# Side-chain replacements in a minibinder against a response regulatory domain

The target is a response regulatory domain-containing protein from Verrucomicrobiota.

Target sequence: MNILLVEDHQDTQRVLSTLLKHSGHQILVASNYLQALRLLVRTQPEVLLCDLGLPDGDGLDLVAKAKMQRPGIKTIAVTGRASDEEREIGLKAGFDHYVTKPLDFQALRALLAADK

Starting minibinder: SSEKEEEEKYEKKVKKVVEKIAKEYGVKNPEELLEFFLEVFRALAYTFKKEKEGLTPEERYKNALKVFKARIGDFIDDILKNQ

Co-folded model of the target and the binder:
């Protein structure tokens, strides 16, 4: 699948990109909100994999824009701790799934393989 | 201790873990495996930095090493799989 990965930390970007490419996906990487917005508009990815803690913008706003552009886009939030409150806010914003840190790649792989 | 000093201290421990695994699996070029697993370790340490207020650098890297040791098997299959 074509995945837009939005992550500001270089080592995290590299690990996720390596593992997702080994699973047969095509990956575009954005290090911040503005880069993500440009790629979202230009490329229409099938999956948005987004860290909520972006340095220059709101990952929740990015999800809303992604869903407006492509209602069927799969949106997965990456967060370090998923409190009940944080999950509730993200789900209201339009994230379909959460993956908690430290990064659980097996859970991510399962979410990407699902038809939802 | 500084952030850099603790990072280097714990990266040496990661190197020892990776070297043991490279031997167990018969990995021919262990340097490439080490580079990937150092990236994994740093990603884990960054997560603790973002998520756990009040942790010293030593506490963050110690926690990251603990998770690394528990989770390394998940990454071995993914990175060593022939695709």
């Amino acid at each position: 699948m074509n995945i837009l990965l939005v992550e500001d930390h270089q080592d995290t970007q590299r690990v996720l990109s390596t593992l997702l490419k080994h699973s047969g996906h095509q990956i575009l990487v954005a290090s911040n909100y503005l880069q993500a917005l440009r790629l979202l508009v230009r490329t229409q990815p099938e999956v948005l994999l987004c860290d909520l803690g972006l340095p220059d913008g709101d990952g929740l706003d990015l999800v809303a824009k992604a869903k407006m552009q492509r209602p069927g886009i799969k949106t997965i939030a990456v967060t370090g701790r998923a409190s009940d409150e944080e999950r509730e806010i993200g789900l209201k914003a339009g994230f379909d799934h959460y993956v908690t840190k430290p990064l659980d790649f097996q859970a991510l792989r399962a979410l990407l393989a699902a038809d939802k | 201790s500084s952030e850099k000093e603790e990072e280097e201290k714990y990266e040496k421990k990661v190197k020892k873990v990776v070297e043991k695994i490279a031997k167990e699996y018969g990995v021919k070029n262990p340097e490439e495996l080490l580079e990937f697993f150092l990236e994994v370790f740093r990603a884990l340490a960054y997560t603790f930095k973002k998520e756990k207020e009040g942790l010293t650098p030593e506490e963050r890297y110690k926690n990251a090493l603990k998770v690394f040791k528990a989770r390394i098997g998940d990454f071995i299959d993914d990175i060593l799989k022939n695709q």

Every structure and outcome here is a computed prediction, and nothing rests on a binding measurement.

## The middle of helix 2

The first mutant, A43Q, exchanges a methyl group in the binder's helix 2 for a longer, polar side chain. The starting design has no reliable placement on the target, so A43 has no assignable partners. The mutant ranks lower. Its placement is also uncertain, leaving the loss unexplained, and the starting sequence remains the working design.

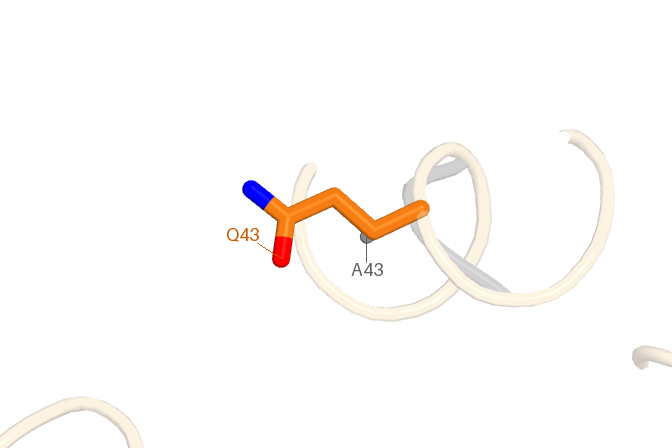
A43Q, with the old binder overlaid on the new pose, the old side chain gray and the new one orange; target residues, blue in close-ups, are too distant to appear here. Each close-up shows one of several predicted models, with close polar atoms joined by dashes; the text counts only contacts that most of the models share.

F36P replaces an aromatic residue in the same helix, again with no known partners. Predicted affinity decreases, and no dependable pose emerges. Proline lacks the backbone NH needed for helical hydrogen bonding, so it may disturb the helix as well as remove hydrophobic surface.

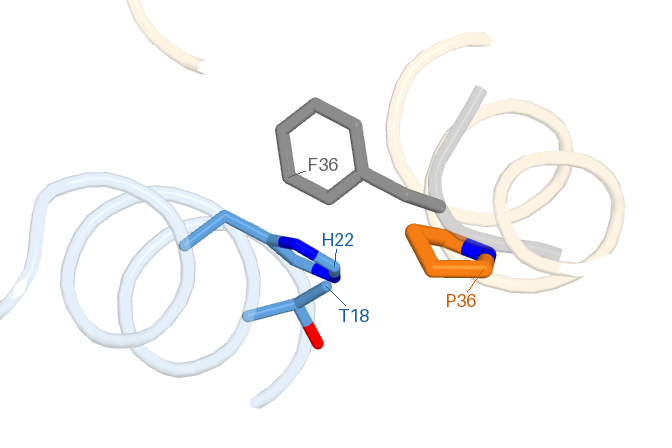
F36P near target T18 and H22, with the old binder overlaid on the new pose.

F36H exchanges the same phenyl ring for a smaller, more polar one. This is a predicted loss. The binder still has no settled position, so contacts cannot supply a reason.

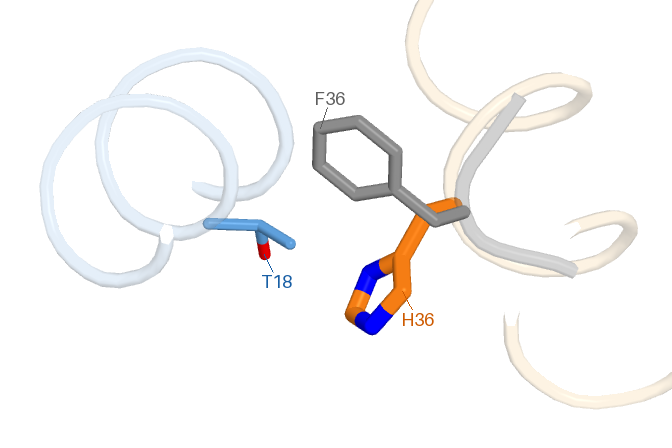
F36H near target T18, with the old binder overlaid on the new pose.

F36E puts a negative charge in place of that ring and is predicted to be damaging. Docking remains unresolved, though the results so far suggest that position 36 favors a sizeable nonpolar group.

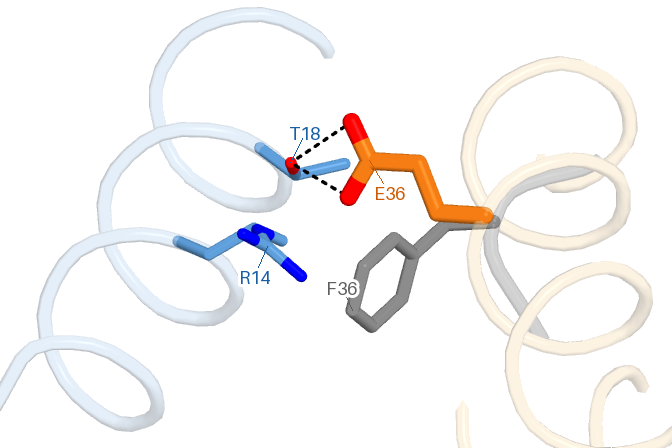
F36E near target R14 and T18, with the old binder overlaid on the new pose.

One helical turn along, E39A trims a glutamate, whose partners are likewise undefined, to a methyl group. Predicted affinity increases greatly. The binder now takes a definite pose, with A39 against target D11. A glutamate here would probably crowd that aspartate and bring two negative charges together, whereas alanine lets the helix approach closely. E39A enters the working design.

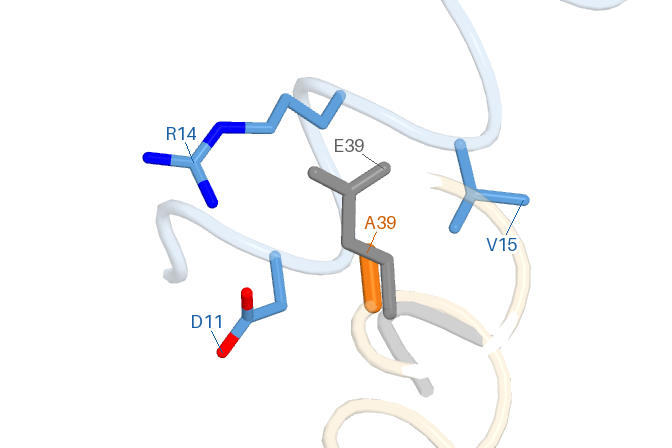
E39A with target D11, R14 and V15.

## Helices 2 and 3 along the target surface

F36W enlarges the binder ring that, in the newly defined pose, lies across target V15, T18 and L19. The result is a large predicted loss. Tryptophan reaches the same residues, so the list of partners does not explain it. The bulkier indole may simply fit this largely nonpolar patch less well than a phenyl ring does.

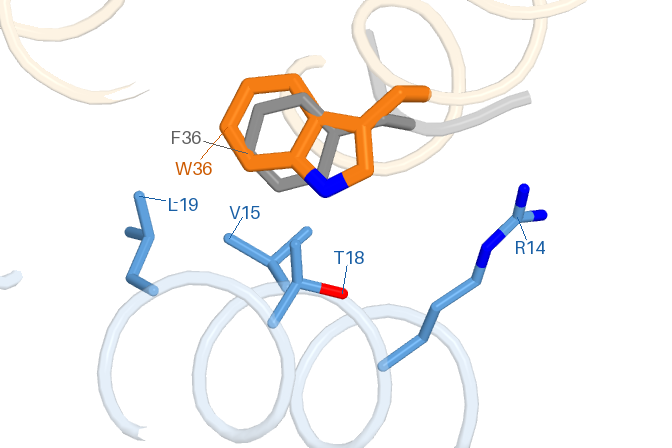
F36W with target R14, V15, T18 and L19.

In the binder's helix 3, D74E lengthens an acidic side chain that only grazes target Q106. The replacement is predicted to be tolerated, with the ranking about level. Glutamate makes the same marginal contact, so the extra reach seems to offer little. The working design keeps D74.

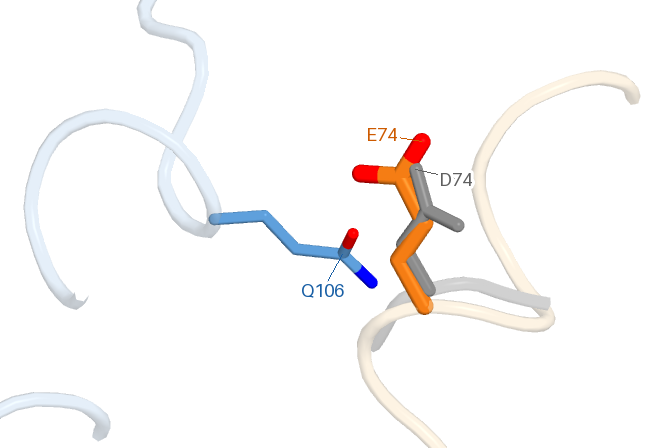
D74E with target Q106.

F75K swaps a ring resting on target L19 for a flexible, positively charged chain. Predicted affinity is essentially unchanged, although lysine finds no lasting partner on the target. The phenyl contact appears dispensable, perhaps because binder F36 also covers L19. The replacement is not carried forward.

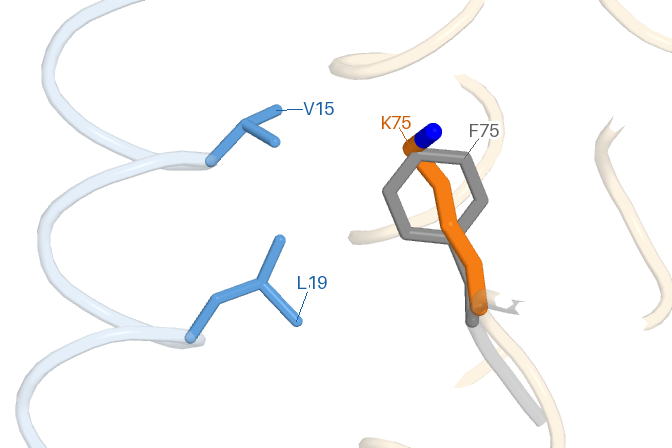
F75K with target V15 and L19.

Back in helix 2, Y46L places a branched aliphatic group where tyrosine lies against target H9. The mutant ranks far lower and can no longer be placed reliably. A flat aromatic face may be what suits the histidine ring, and leucine's hydrophobicity seems a poor substitute.

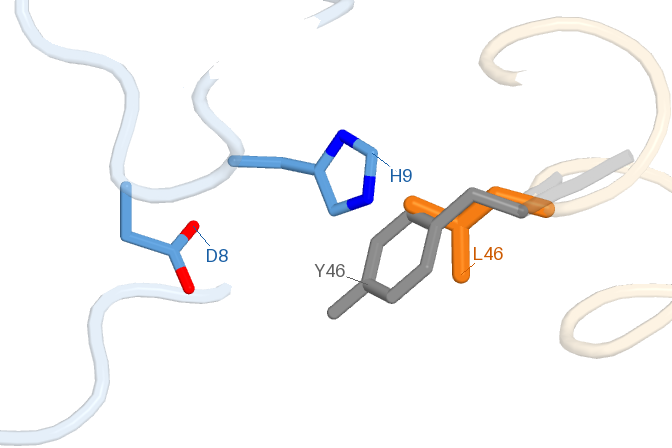
Y46L with target D8 and H9.

F36I/R71Y/D78F changes both helices. In the working design, F36 covers target V15, T18 and L19, while R71 touches target P102 and hydrogen-bonds to the backbone of P102 and L103. Binder D78 lies against target F105 and forms a salt bridge with R109. Predicted affinity decreases.

I36 now meets target R14, V15 and T18, and Y71 rests on target L103 without the backbone hydrogen bonds. F78 contacts target H22 and R109 and makes a backbone hydrogen bond to H22, but the salt bridge is gone. The lost polar bonds or the shift away from L19 could be responsible, and this mutant cannot separate them.

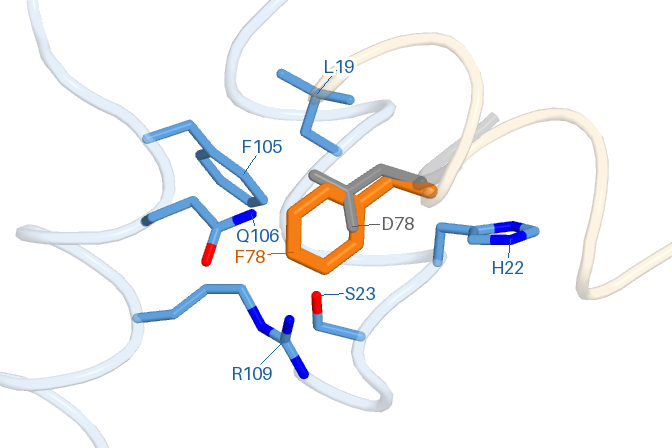
D78F, from F36I/R71Y/D78F, with target L19, H22, S23, F105, Q106 and R109.

R42E reverses the charge of a binder arginine that lies against target D11 and forms a salt bridge with it, while also sitting near the positive target R14. The replacement is predicted to be severely damaging, and the pose becomes uncertain. Repulsion from D11 probably outweighs any attraction to R14. As at position 39, an acid beside D11 appears unfavorable.

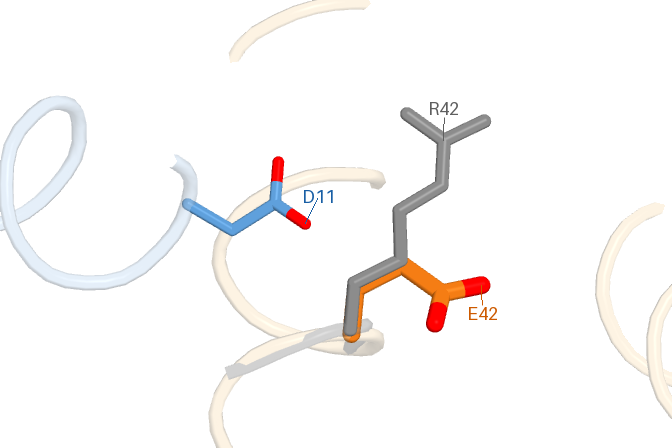
R42E with target D11.

## Rings facing target L19 and H9

F36I now appears alone, replacing the ring over target V15, T18 and L19. It ranks lower than the working design. Isoleucine again touches R14, V15 and T18 but misses L19, suggesting that it is too short to span the patch. This replacement is enough to cause a predicted loss, so the effects of R71Y and D78F in the earlier combination remain unknown.

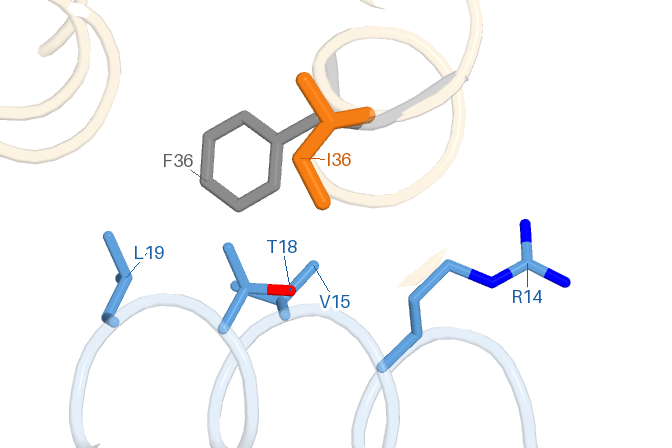
F36I with target R14, V15, T18 and L19.

F75Y adds a hydroxyl to the helix 3 ring that contacts target L19. This brings a predicted gain, and F75Y joins E39A in the working design. Tyrosine still rests on L19, and no new contact accounts for the improvement. Since lysine is tolerated here too, the site may be partly exposed to solvent, suiting a residue that combines a ring with a polar tip.

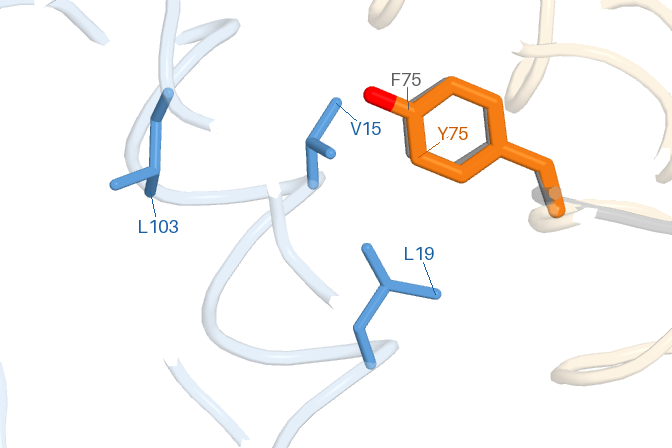
F75Y with target V15, L19 and L103.

F36R puts a long, positive side chain where phenylalanine covers target V15, T18 and L19. Predicted affinity decreases sharply, and the binder has no trustworthy placement. Burying a charge against valine and leucine is likely to be costly, because neither can replace the water it gives up.

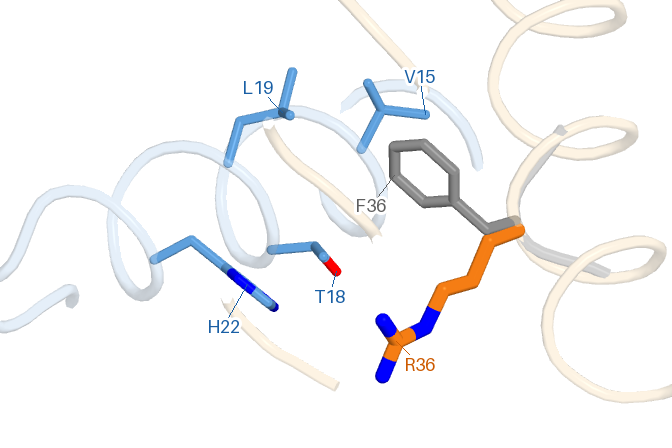
F36R overlaid on the earlier design's pose, with target V15, T18, L19 and H22.

Y46H exchanges the tyrosine against target H9 for a smaller aromatic residue. The mutant ranks about level with the working design, and histidine preserves the H9 contact. Set beside Y46L, this suggests that a flat ring matters more than the tyrosine hydroxyl. Y46 stays.

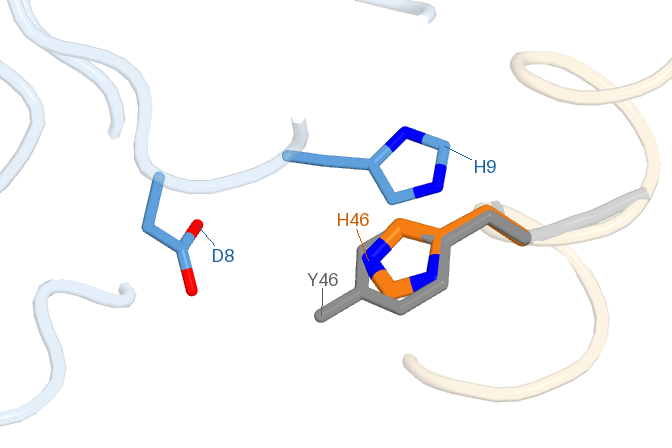
Y46H with target D8 and H9.

F36V shortens the side chain spanning target V15, T18 and L19 to a small branched group. A large predicted loss follows, and the pose is no longer well defined. Valine has even less reach than isoleucine and is not a strong helix former, so nonpolar character alone seems insufficient here.

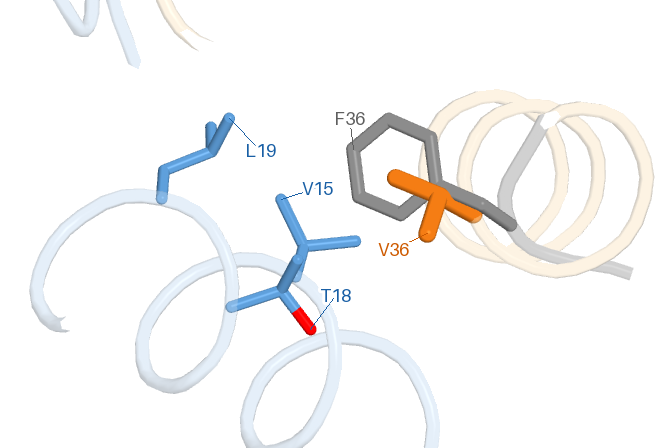
F36V with target V15, T18 and L19.

## The helix ends and their neighbors

F36I/Y46S/K52S alters the ring on target V15, T18 and L19, the ring on target H9, and a binder loop lysine that just brushes target G80. The combination ranks far lower, and its placement is too uncertain to assign new contacts. Removing both rings plausibly deprives helix 2 of support at separate points. Only F36I has been examined alone, so the shares of Y46S and K52S are unresolved.

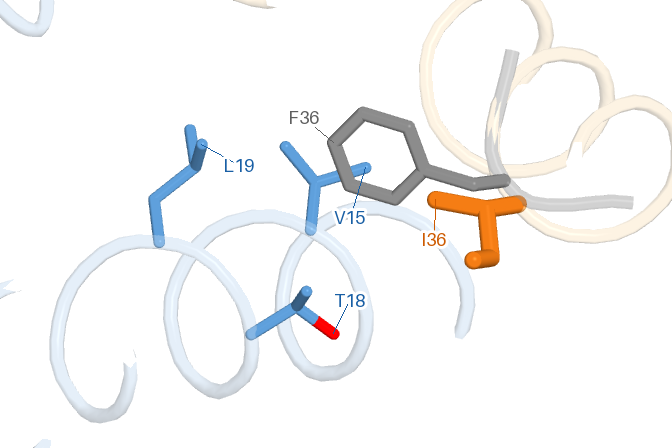
F36I, from F36I/Y46S/K52S, overlaid on the earlier design's pose with target V15, T18 and L19.

F48Y/K50Q/D78I changes the later turns of helices 2 and 3. Binder F48 has no persistent target partner, while K50 forms a salt bridge with target D8 and a hydrogen bond to the backbone of target G53. In the current working design, D78 touches target L19 and F105, hydrogen-bonds to Q106 and pairs with R109. The combination is predicted to be advantageous, and all three replacements are kept.

Y48 lightly touches target P102, Q50 has no stable contact, and I78 retains L19 and F105 while giving up the polar bonds. Elsewhere, binder A43 gains a contact with target D11. Isoleucine may suit the leucine and phenylalanine surface better than aspartate does, and helix 2 may settle a little differently, but no single replacement can be credited.

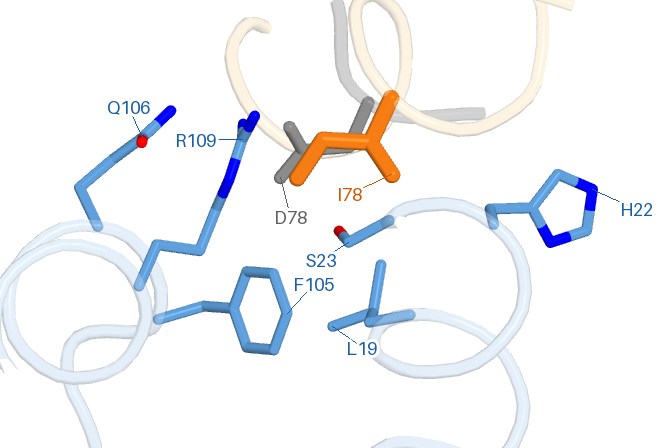
D78I, from F48Y/K50Q/D78I, with target L19, H22, S23, F105, Q106 and R109.

## The whole interface

The best design is E39A/F48Y/K50Q/F75Y/D78I. It ranks far higher than the start and has a confidently predicted interface.

Final sequence: SSEKEEEEKYEKKVKKVVEKIAKEYGVKNPEELLEFFLAVFRALAYTYKQEKEGLTPEERYKNALKVFKARIGDYIDIILKNQ

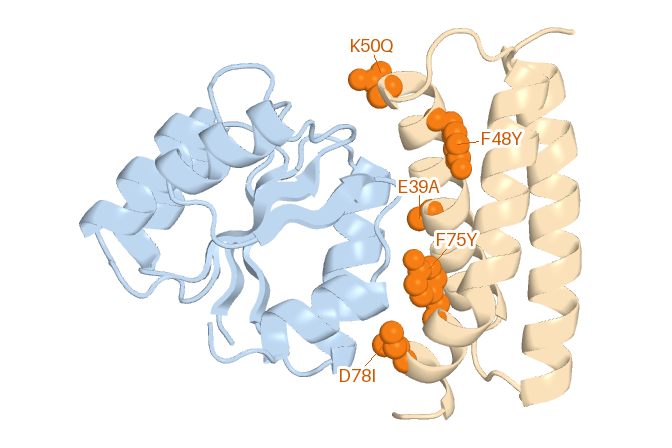
The final complex, with the target pale blue, the binder pale orange and side chains that differ from the start shown as orange spheres.

On the binder's helix 2, the predictions favor aromatic rings on either side of a face of small residues. Position 36 does best as phenylalanine, spanning target V15, T18 and L19, and every smaller, larger or charged alternative tried ranks lower. Position 46 favors a ring, tyrosine or histidine, against target H9. Between them, A39 and A43 fit against target D11, V40 meets target V15, and R42 offers a positive side chain beside D11. Farther along, binder T47 and E51 reach the region around target K101, though neither is varied.

On helix 3, the favored design has tyrosine at 75 on target L19 and, as part of a combined change, isoleucine at 78 against L19 and F105. Binder R71 hydrogen-bonds to the backbone of target P102 and L103, but its importance is not isolated. Position 74 accepts either acid near target Q106, and binder I79 and the terminal Q83 lie against target H22.

The predictions argue against acids at binder positions 39 and 42, against replacing F36, and against losing the ring at 46. Salt bridges to target D8 and R109 can be given up in a design that ranks higher, so close fit and charge compatibility around target D11 appear to matter more than keeping every polar bond.